Predicting the effects of mutations in a nanobody against an oak SHSP domain protein

Target, an SHSP (small heat shock protein) domain-containing protein from Quercus: MAMENVRRRGIGGRAPSRNHIVEEFVPYSGWTEDVNGRYLLIDLPGFKKEDIKLSIDGSGNMTATGQRQVNEDKMVYFDQSFKLPEKSDADKISGRFEGEILYVTVPKQAVKENVSD

Starting nanobody: QVQLQESGGGLVQAGGSLRLSCAASGTIYSISLAGWYRQAPGKEREFVATITRLGSANYADSVKGRFTISRDNAKNTVYLQMNSLKPEDTAVYYCAVVARLSRRSPRRKYYWGQGTQVTVSS

Residues are numbered sequentially along each chain, not by an antibody scheme. The binder's CDR2 loop lies against target strands bearing Lys53 to Ser55 and Thr63 to Gln69, while CDR1 and CDR3 meet target Tyr77 and Asp79. CDR3 and the framework also reach the target's N-terminal stretch, from Pro16 to Glu24.

All structures and binding effects here come from computation, not experiment. Each step mutates the working design, the best binder so far.

Step 1. Binder Leu33, in CDR1, rests against target Tyr77. Would p.Leu33Met be a gain or a loss for binding? Prediction: A loss. Methionine keeps Tyr77 and reaches target Val22 and Gln67, but the framework loses its hydrogen bond to target His20 and its contact with Ser17. Those losses may outweigh the extra reach.

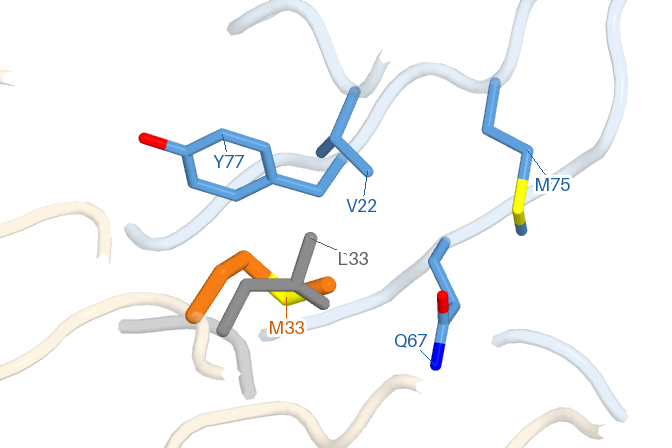
Binder p.Leu33Met near target Val22, Gln67, Met75 and Tyr77, with the old side chain gray, the new one orange and target residues blue. Here and below, any dashes link polar atoms that lie close in one sampled model; only those that persist from model to model count as bonds in the text.

Step 2. Binder Arg53, in CDR2, forms a salt bridge with target Asp79. Is p.Arg53Ile likely to make the binder stickier? Prediction: No, likely far less sticky. No reliable binding arrangement emerges. Isoleucine is short and uncharged, so losing the charge pair is the probable cause.

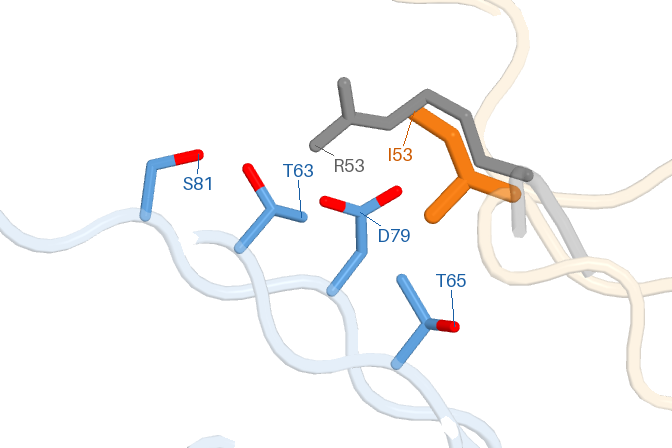
Binder p.Arg53Ile, overlaid on the earlier pose, near target Thr63, Thr65, Asp79 and Ser81.

Step 3. Binder Ala57 grazes target Gln67, and binder Val98, in CDR3, lies against target Tyr77. What consequence do p.Ala57Tyr and p.Val98Thr have for binding? Prediction: Binding becomes much weaker. The complex cannot be modelled with confidence. Either the added bulk at 57 or a polar hydroxyl in the nonpolar contact at 98 could be responsible.

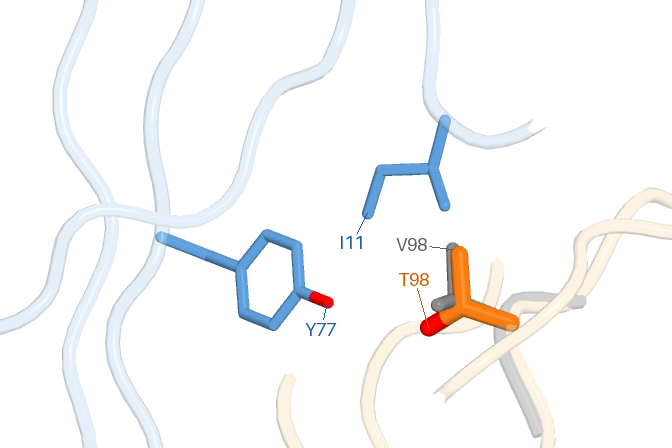
Binder p.Val98Thr, overlaid on the earlier pose, near target Ile11 and Tyr77.

Step 4. Binder Val98 touches target Tyr77, and binder Tyr110 hydrogen-bonds to the backbone of target Val22. Is the variant with p.Val98Ile and p.Tyr110Glu an improvement over the working design? Prediction: Yes, an improvement, and both mutations are kept. The binder shifts, with Ile98 still on Tyr77 and Glu110 lacking a steady partner, while the framework's hydrogen bond to target His20 disappears. The larger isoleucine may fit Tyr77 better, but the contacts do not clearly explain the gain.

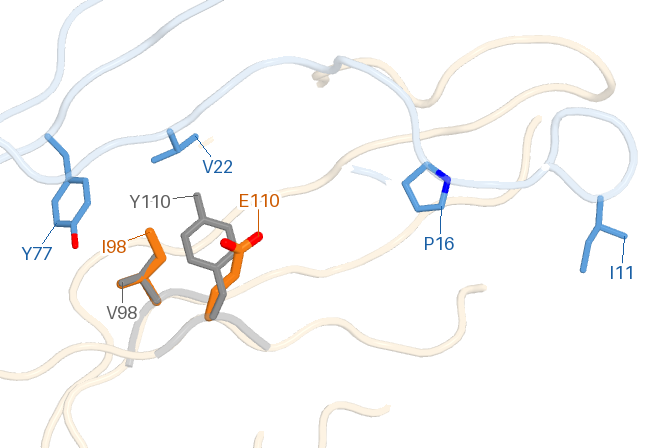
Binder p.Val98Ile and p.Tyr110Glu near target Ile11, Pro16, Val22 and Tyr77.

Step 5. Binder Leu33 now touches target Val22 and Tyr77, and binder Arg53 pairs with target Asp79. Would p.Leu33Ala with p.Arg53His be a gain or a loss? Prediction: A large loss. The binder has no dependable placement. Alanine offers little nonpolar surface, and histidine, shorter and mostly neutral, is a poor stand-in for arginine, so both may contribute.

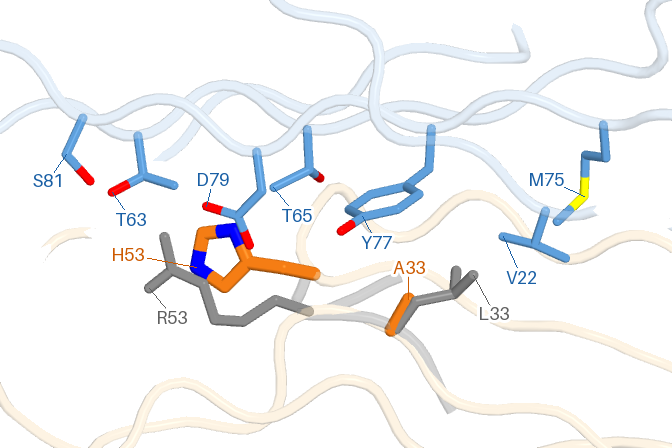
Binder p.Leu33Ala and p.Arg53His, overlaid on the earlier pose, near target Val22, Met75, Tyr77 and Asp79.

Step 6. Binder Ile51 only brushes target Gln67, with which binder Ser56 makes a backbone hydrogen bond. Are p.Ile51Asn and p.Ser56Leu likely to make the binder stickier? Prediction: No, likely less sticky. The binder moves, and Leu56 keeps the bond while adding contacts with target Asp51, Ile52 and Lys53. Position 51 usually points into a nanobody's core, so a polar asparagine might unsettle CDR2, though neither mutation is tested alone.

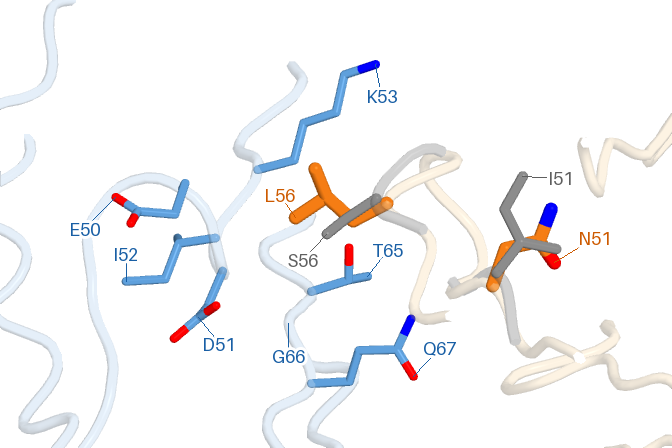
Binder p.Ile51Asn and p.Ser56Leu near target Asp51, Ile52, Lys53 and Gln67.

Step 7. Binder Ser32 touches target Asp79, and binder Thr52 sits against target Gly66 and Gln67. What do p.Ser32Gly and p.Thr52Arg do to binding? Prediction: Binding becomes much weaker. No trustworthy complex results. Arginine may be too large for a spot so close to the target strand, and glycine may loosen CDR1.

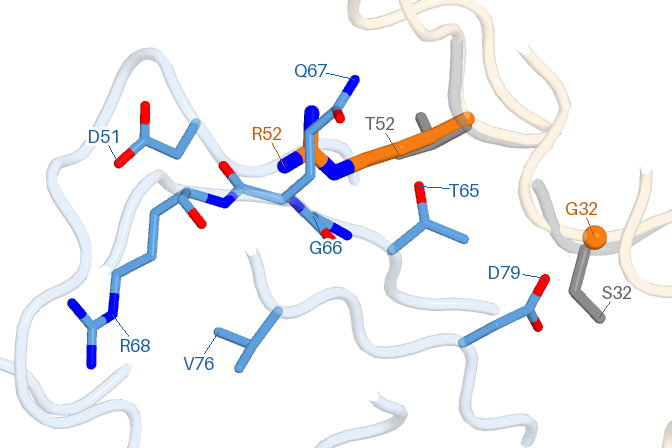
Binder p.Ser32Gly and p.Thr52Arg, overlaid on the earlier pose, near target Thr65, Gly66, Gln67 and Asp79.

Step 8. Binder Arg53 still bridges to target Asp79. Does p.Arg53Asn improve on the working design? Prediction: No, it falls far behind. Asparagine only skims target Thr63, Thr65 and Asp79, and a new hydrogen bond from binder Ser32 to Asp79 does not compensate. Together with steps 2 and 5, this suggests that the position needs length and positive charge, not polarity alone.

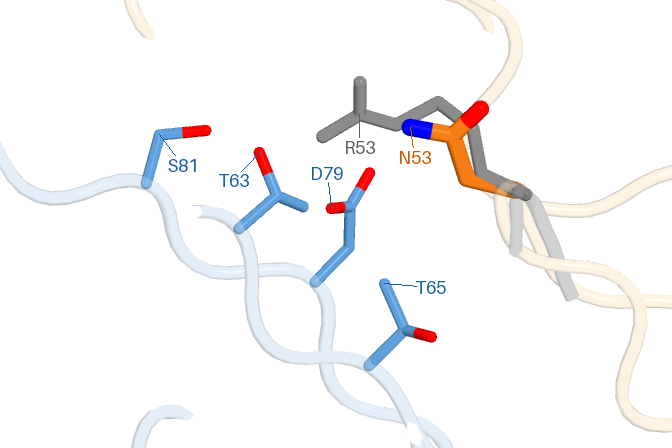
Binder p.Arg53Asn near target Thr63, Thr65, Asp79 and Ser81.

Step 9. Binder Ser56 makes only its backbone hydrogen bond with target Gln67. Would p.Ser56Ile be a gain or a loss? Prediction: A gain, and it joins the working design. Isoleucine keeps that bond and nestles against target Asp51, Ile52, Lys53 and Gly66. As the binder shifts, its Thr52 hydrogen-bonds to target Thr65, and its Leu33 and Tyr37 meet target Ile11. The branched side chain probably fills space that serine leaves empty. Leucine makes similar contacts in step 6, so that loss may reflect its different shape or the accompanying mutation.

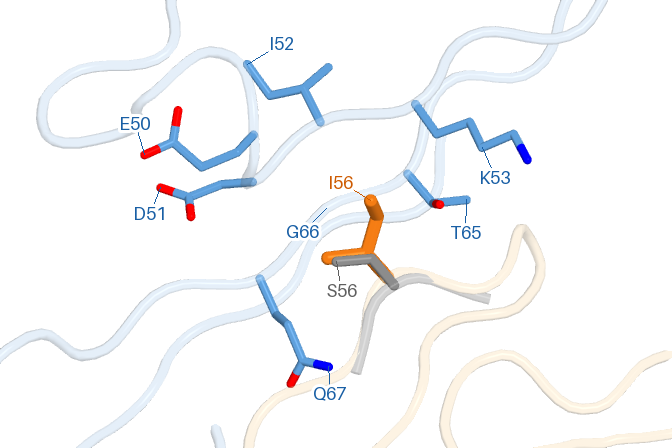
Binder p.Ser56Ile near target Asp51, Ile52, Lys53, Gly66 and Gln67.

Step 10. Binder Thr50 hydrogen-bonds to target Gln67 and touches Met75. Binder Arg108 pairs with target Glu24 and bonds to the backbone of Asp79. Are p.Thr50Ile and p.Arg108Lys likely to make the binder stickier? Prediction: No, likely far less sticky. Ile50 touches target Val22 and Met75 but gives up the bonds to Gln67, while Lys108 keeps the salt bridge without the backbone bond. Lost hydrogen bonding at either position could explain the drop.

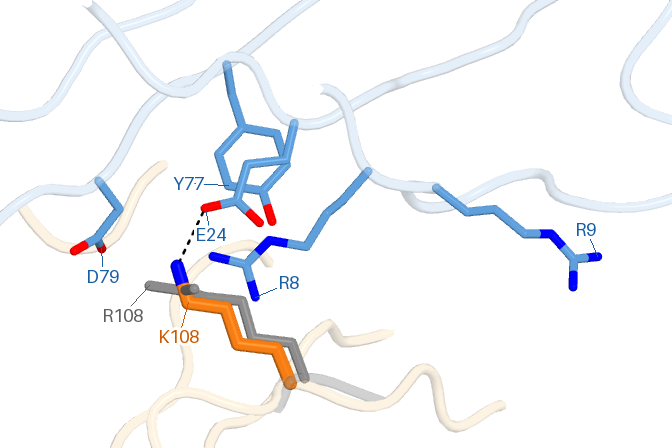
Binder p.Arg108Lys near target Arg9, Glu24, Tyr77 and Asp79.

Step 11. Binder Pro106, in CDR3, has no lasting contact with the target. What consequence does p.Pro106Arg have for binding? Prediction: Essentially none, and the working design stays as it is. Arginine hydrogen-bonds to target Gln80, but other binder residues lose contacts with target Gly10 and Ile11. The changes may cancel out.

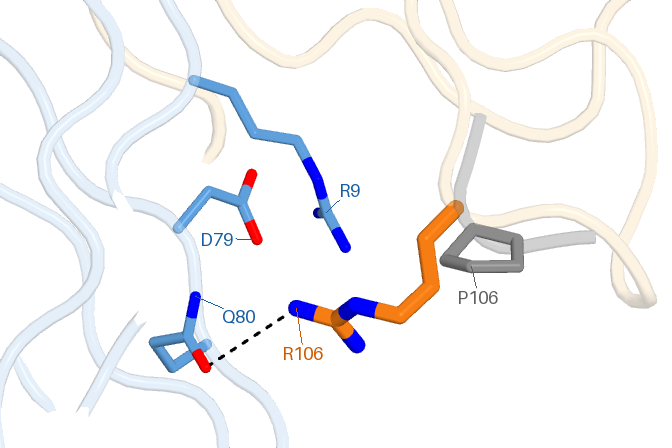
Binder p.Pro106Arg near target Arg9, Asp79 and Gln80.

Step 12. Binder Leu54 lies across target Lys53 to Ser55 and Thr63 to Thr65, while binder Arg108 engages target Glu24 and Asp79. Is the variant with p.Leu54Glu and p.Arg108Tyr an improvement? Prediction: No, it is a major setback. The binder finds no convincing position. Glutamate would bring charge into a closely packed spot, and tyrosine cannot form the salt bridge, so either may be costly.

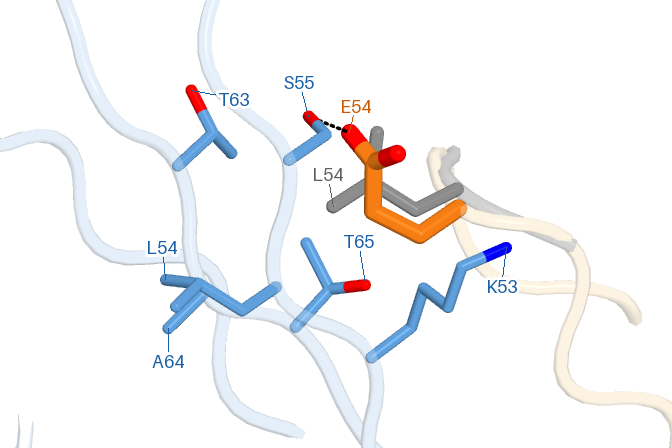
Binder p.Leu54Glu near target Lys53, Leu54, Ser55, Thr63, Ala64 and Thr65.

Step 13. Binder Ile51 has only a glancing contact with target Gln67, and binder Ile98 touches target Gly10, Ile11 and Tyr77. Would p.Ile51Pro with p.Ile98Val be a gain or a loss? Prediction: A large loss. The modelled complex is too uncertain to read. Valine is tolerated at 98 in the starting design, so suspicion falls more on proline, which could distort the strand leading into CDR2.

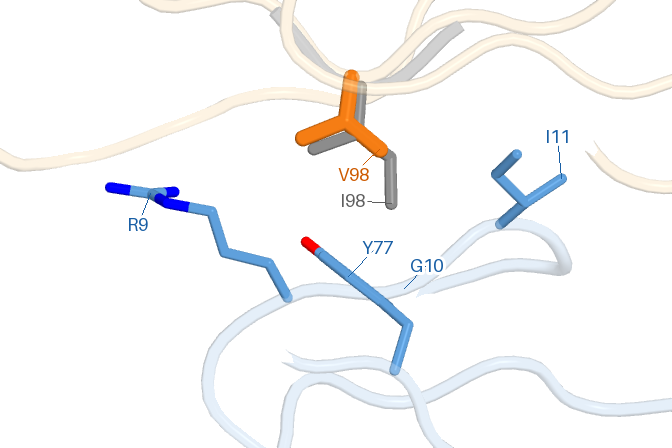
Binder p.Ile98Val, overlaid on the earlier pose, near target Arg9, Gly10, Ile11 and Tyr77.

Step 14. Binder Ser32 touches target Asp79, and binder Glu110 now touches target Ile11. Are p.Ser32Lys and p.Glu110Trp likely to make the binder stickier? Prediction: Yes, likely stickier, and both are carried forward. Lys32 lies along target Tyr77 and forms a salt bridge with Asp79. Trp110 contacts target Ile11, Arg14, Pro16 and Val22, with a backbone hydrogen bond to Gly12. The new charge pair and a broad ring for the target's loop to settle against may both help.

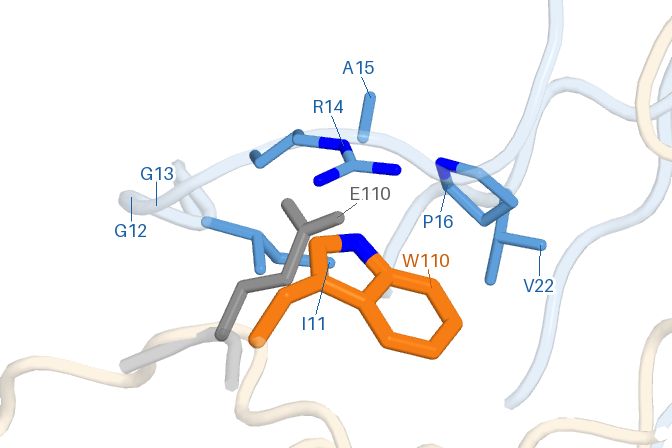
Binder p.Glu110Trp near target Ile11, Gly12, Arg14, Pro16 and Val22.

Step 15. Binder Ile56 sits against target Asp51, Ile52, Lys53 and Gly66, and binder Ile98 against target Ile11 and Tyr77. How do p.Ile56Tyr and p.Ile98Val affect binding? Prediction: Binding becomes weaker. Tyr56 reaches target Glu50 and hydrogen-bonds to Asp51 but leaves Ile52 and Gly66, while Val98 loses Tyr77. A poorer fit at either position may outweigh the new bond.

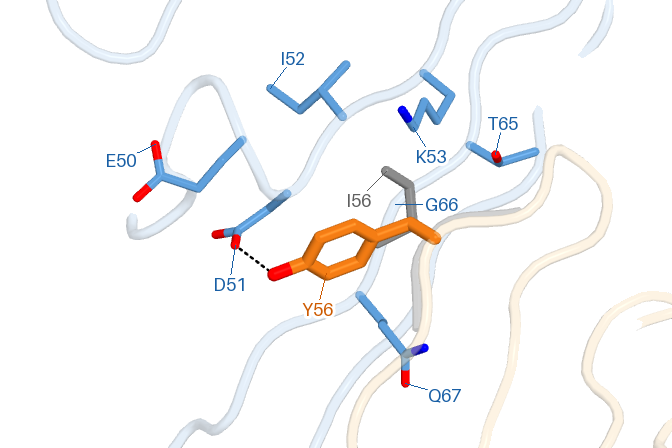
Binder p.Ile56Tyr near target Glu50, Asp51, Ile52, Lys53 and Gln67.

Step 16. Binder Ala57 is only just in touch with target Gln67. Does p.Ala57Leu improve on the working design? Prediction: No, it is on par, and is not kept. Leucine likewise only grazes Gln67, so it probably points away from the interface. Some extra bulk appears acceptable here, although the tyrosine of step 3 remains untested alone.

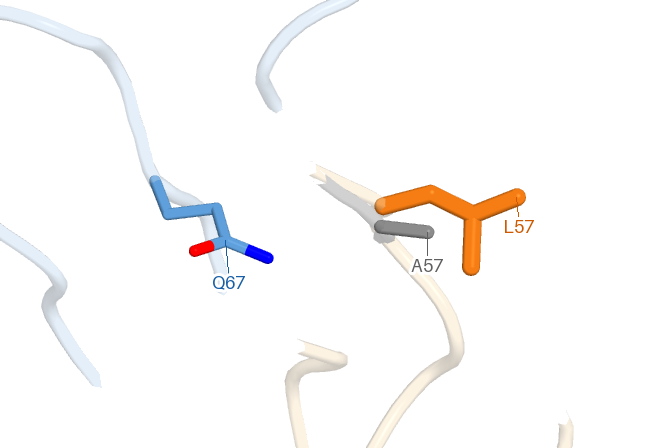
Binder p.Ala57Leu near target Gln67.

Step 17. Binder Ile51 skims target Gln67, and binder Ile56 touches target Asp51 to Lys53 and Gly66. Would p.Ile51Tyr with p.Ile56Leu be a gain or a loss? Prediction: A large loss. Tyr51 adds no contact and Leu56 misses Gly66. Binder Thr50 loses its backbone bond with target Gln67, and binder Thr52 lets go of target Thr65. CDR2 seems less well seated, but since Leu56 only ever appears alongside a mutation at 51, the cause is unresolved.

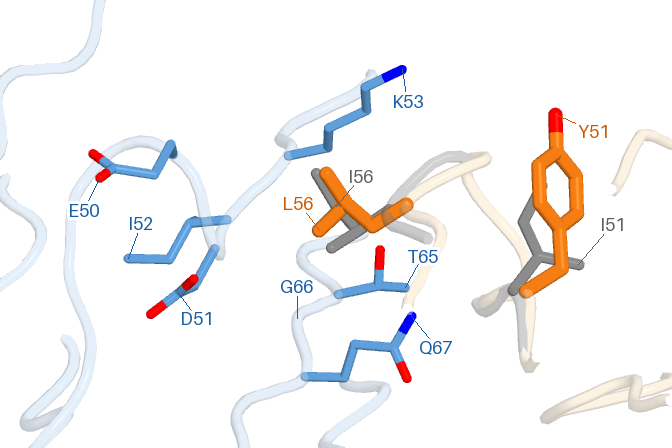
Binder p.Ile51Tyr and p.Ile56Leu near target Asp51, Ile52, Lys53, Thr65, Gly66 and Gln67.

Step 18. Binder Lys32 touches target Tyr77 and pairs with Asp79. Binder Leu54 spans target Lys53 to Ser55 and Thr63 to Thr65, with a backbone bond to Thr65. Are p.Lys32Arg and p.Leu54Tyr likely to make the binder stickier? Prediction: No, likely far less sticky. Arg32 leaves Tyr77 but bridges to target Glu24 as well as Asp79. Tyr54 loses target Leu54, Ala64 and Thr65, including the backbone bond. A ring too large for this spot is the likelier cause, though the arginine may contribute.

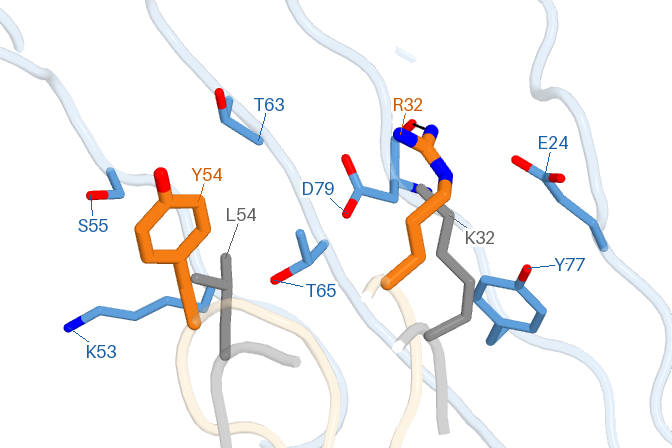
Binder p.Lys32Arg and p.Leu54Tyr near target Glu24, Lys53, Ser55, Thr63, Tyr77 and Asp79.

Step 19. Binder Lys109 touches target Gly12, and binder Trp110 engages target Ile11, Gly12, Arg14, Pro16 and Val22. What consequence do p.Lys109Arg and p.Trp110Glu have for binding? Prediction: Binding becomes weaker. Neither new residue holds a steady contact, and binder Ile98 loses target Ile11. This fits the idea that tryptophan anchors the target's loop, though the mutation at 109 may share the blame.

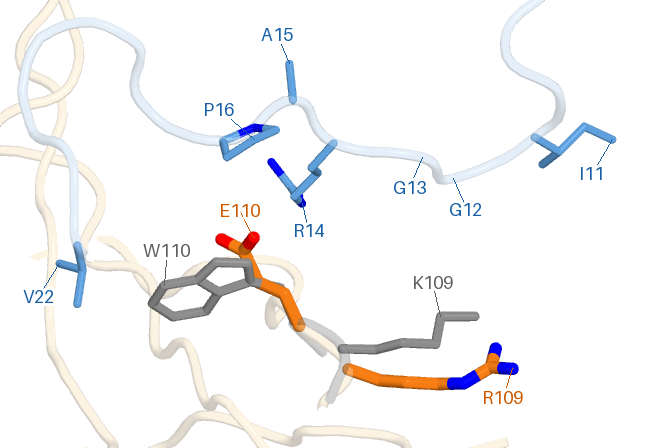
Binder p.Lys109Arg and p.Trp110Glu near target Ile11, Gly12, Arg14, Pro16 and Val22.

The best design overall comes from step 14. Relative to the start, it carries p.Ser32Lys, p.Ser56Ile, p.Val98Ile and p.Tyr110Trp. It is predicted to bind far better, with a confidently modelled interface.

Final nanobody: QVQLQESGGGLVQAGGSLRLSCAASGTIYSIKLAGWYRQAPGKEREFVATITRLGIANYADSVKGRFTISRDNAKNTVYLQMNSLKPEDTAVYYCAVIARLSRRSPRRKWYWGQGTQVTVSS

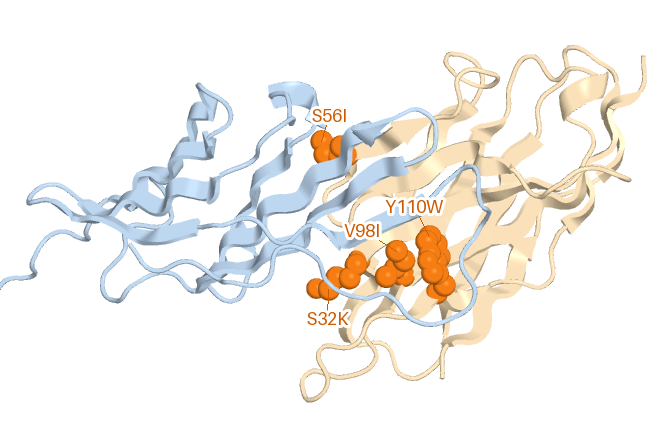
The whole final complex, with the target pale blue, the binder pale orange and side chains that differ from the start shown as orange spheres.

For this target, the predictions favor positive charge beside its Asp79, supplied by binder Arg53 and probably reinforced by Lys32, with binder Arg108 facing target Glu24. Along the target's strands, they favor branched nonpolar side chains at binder positions 54 and 56, and small threonines at 50 and 52 that hydrogen-bond to target Gln67 and Thr65. Binder Leu33 and Ile98 cover target Tyr77, and a large aromatic at binder 110 appears to suit the target's loop from Ile11 to Pro16.

The evidence is firmest for Arg53 and Ile56, where single mutations isolate the effect; most other preferences rest on paired changes. The predictions argue against short, neutral residues at binder 53, methionine at 33 and, less certainly, charge or a ring at 54, bulk at 52 or any replacement of Ile51. Leucine at binder 57 and arginine at 106 bring no predicted benefit.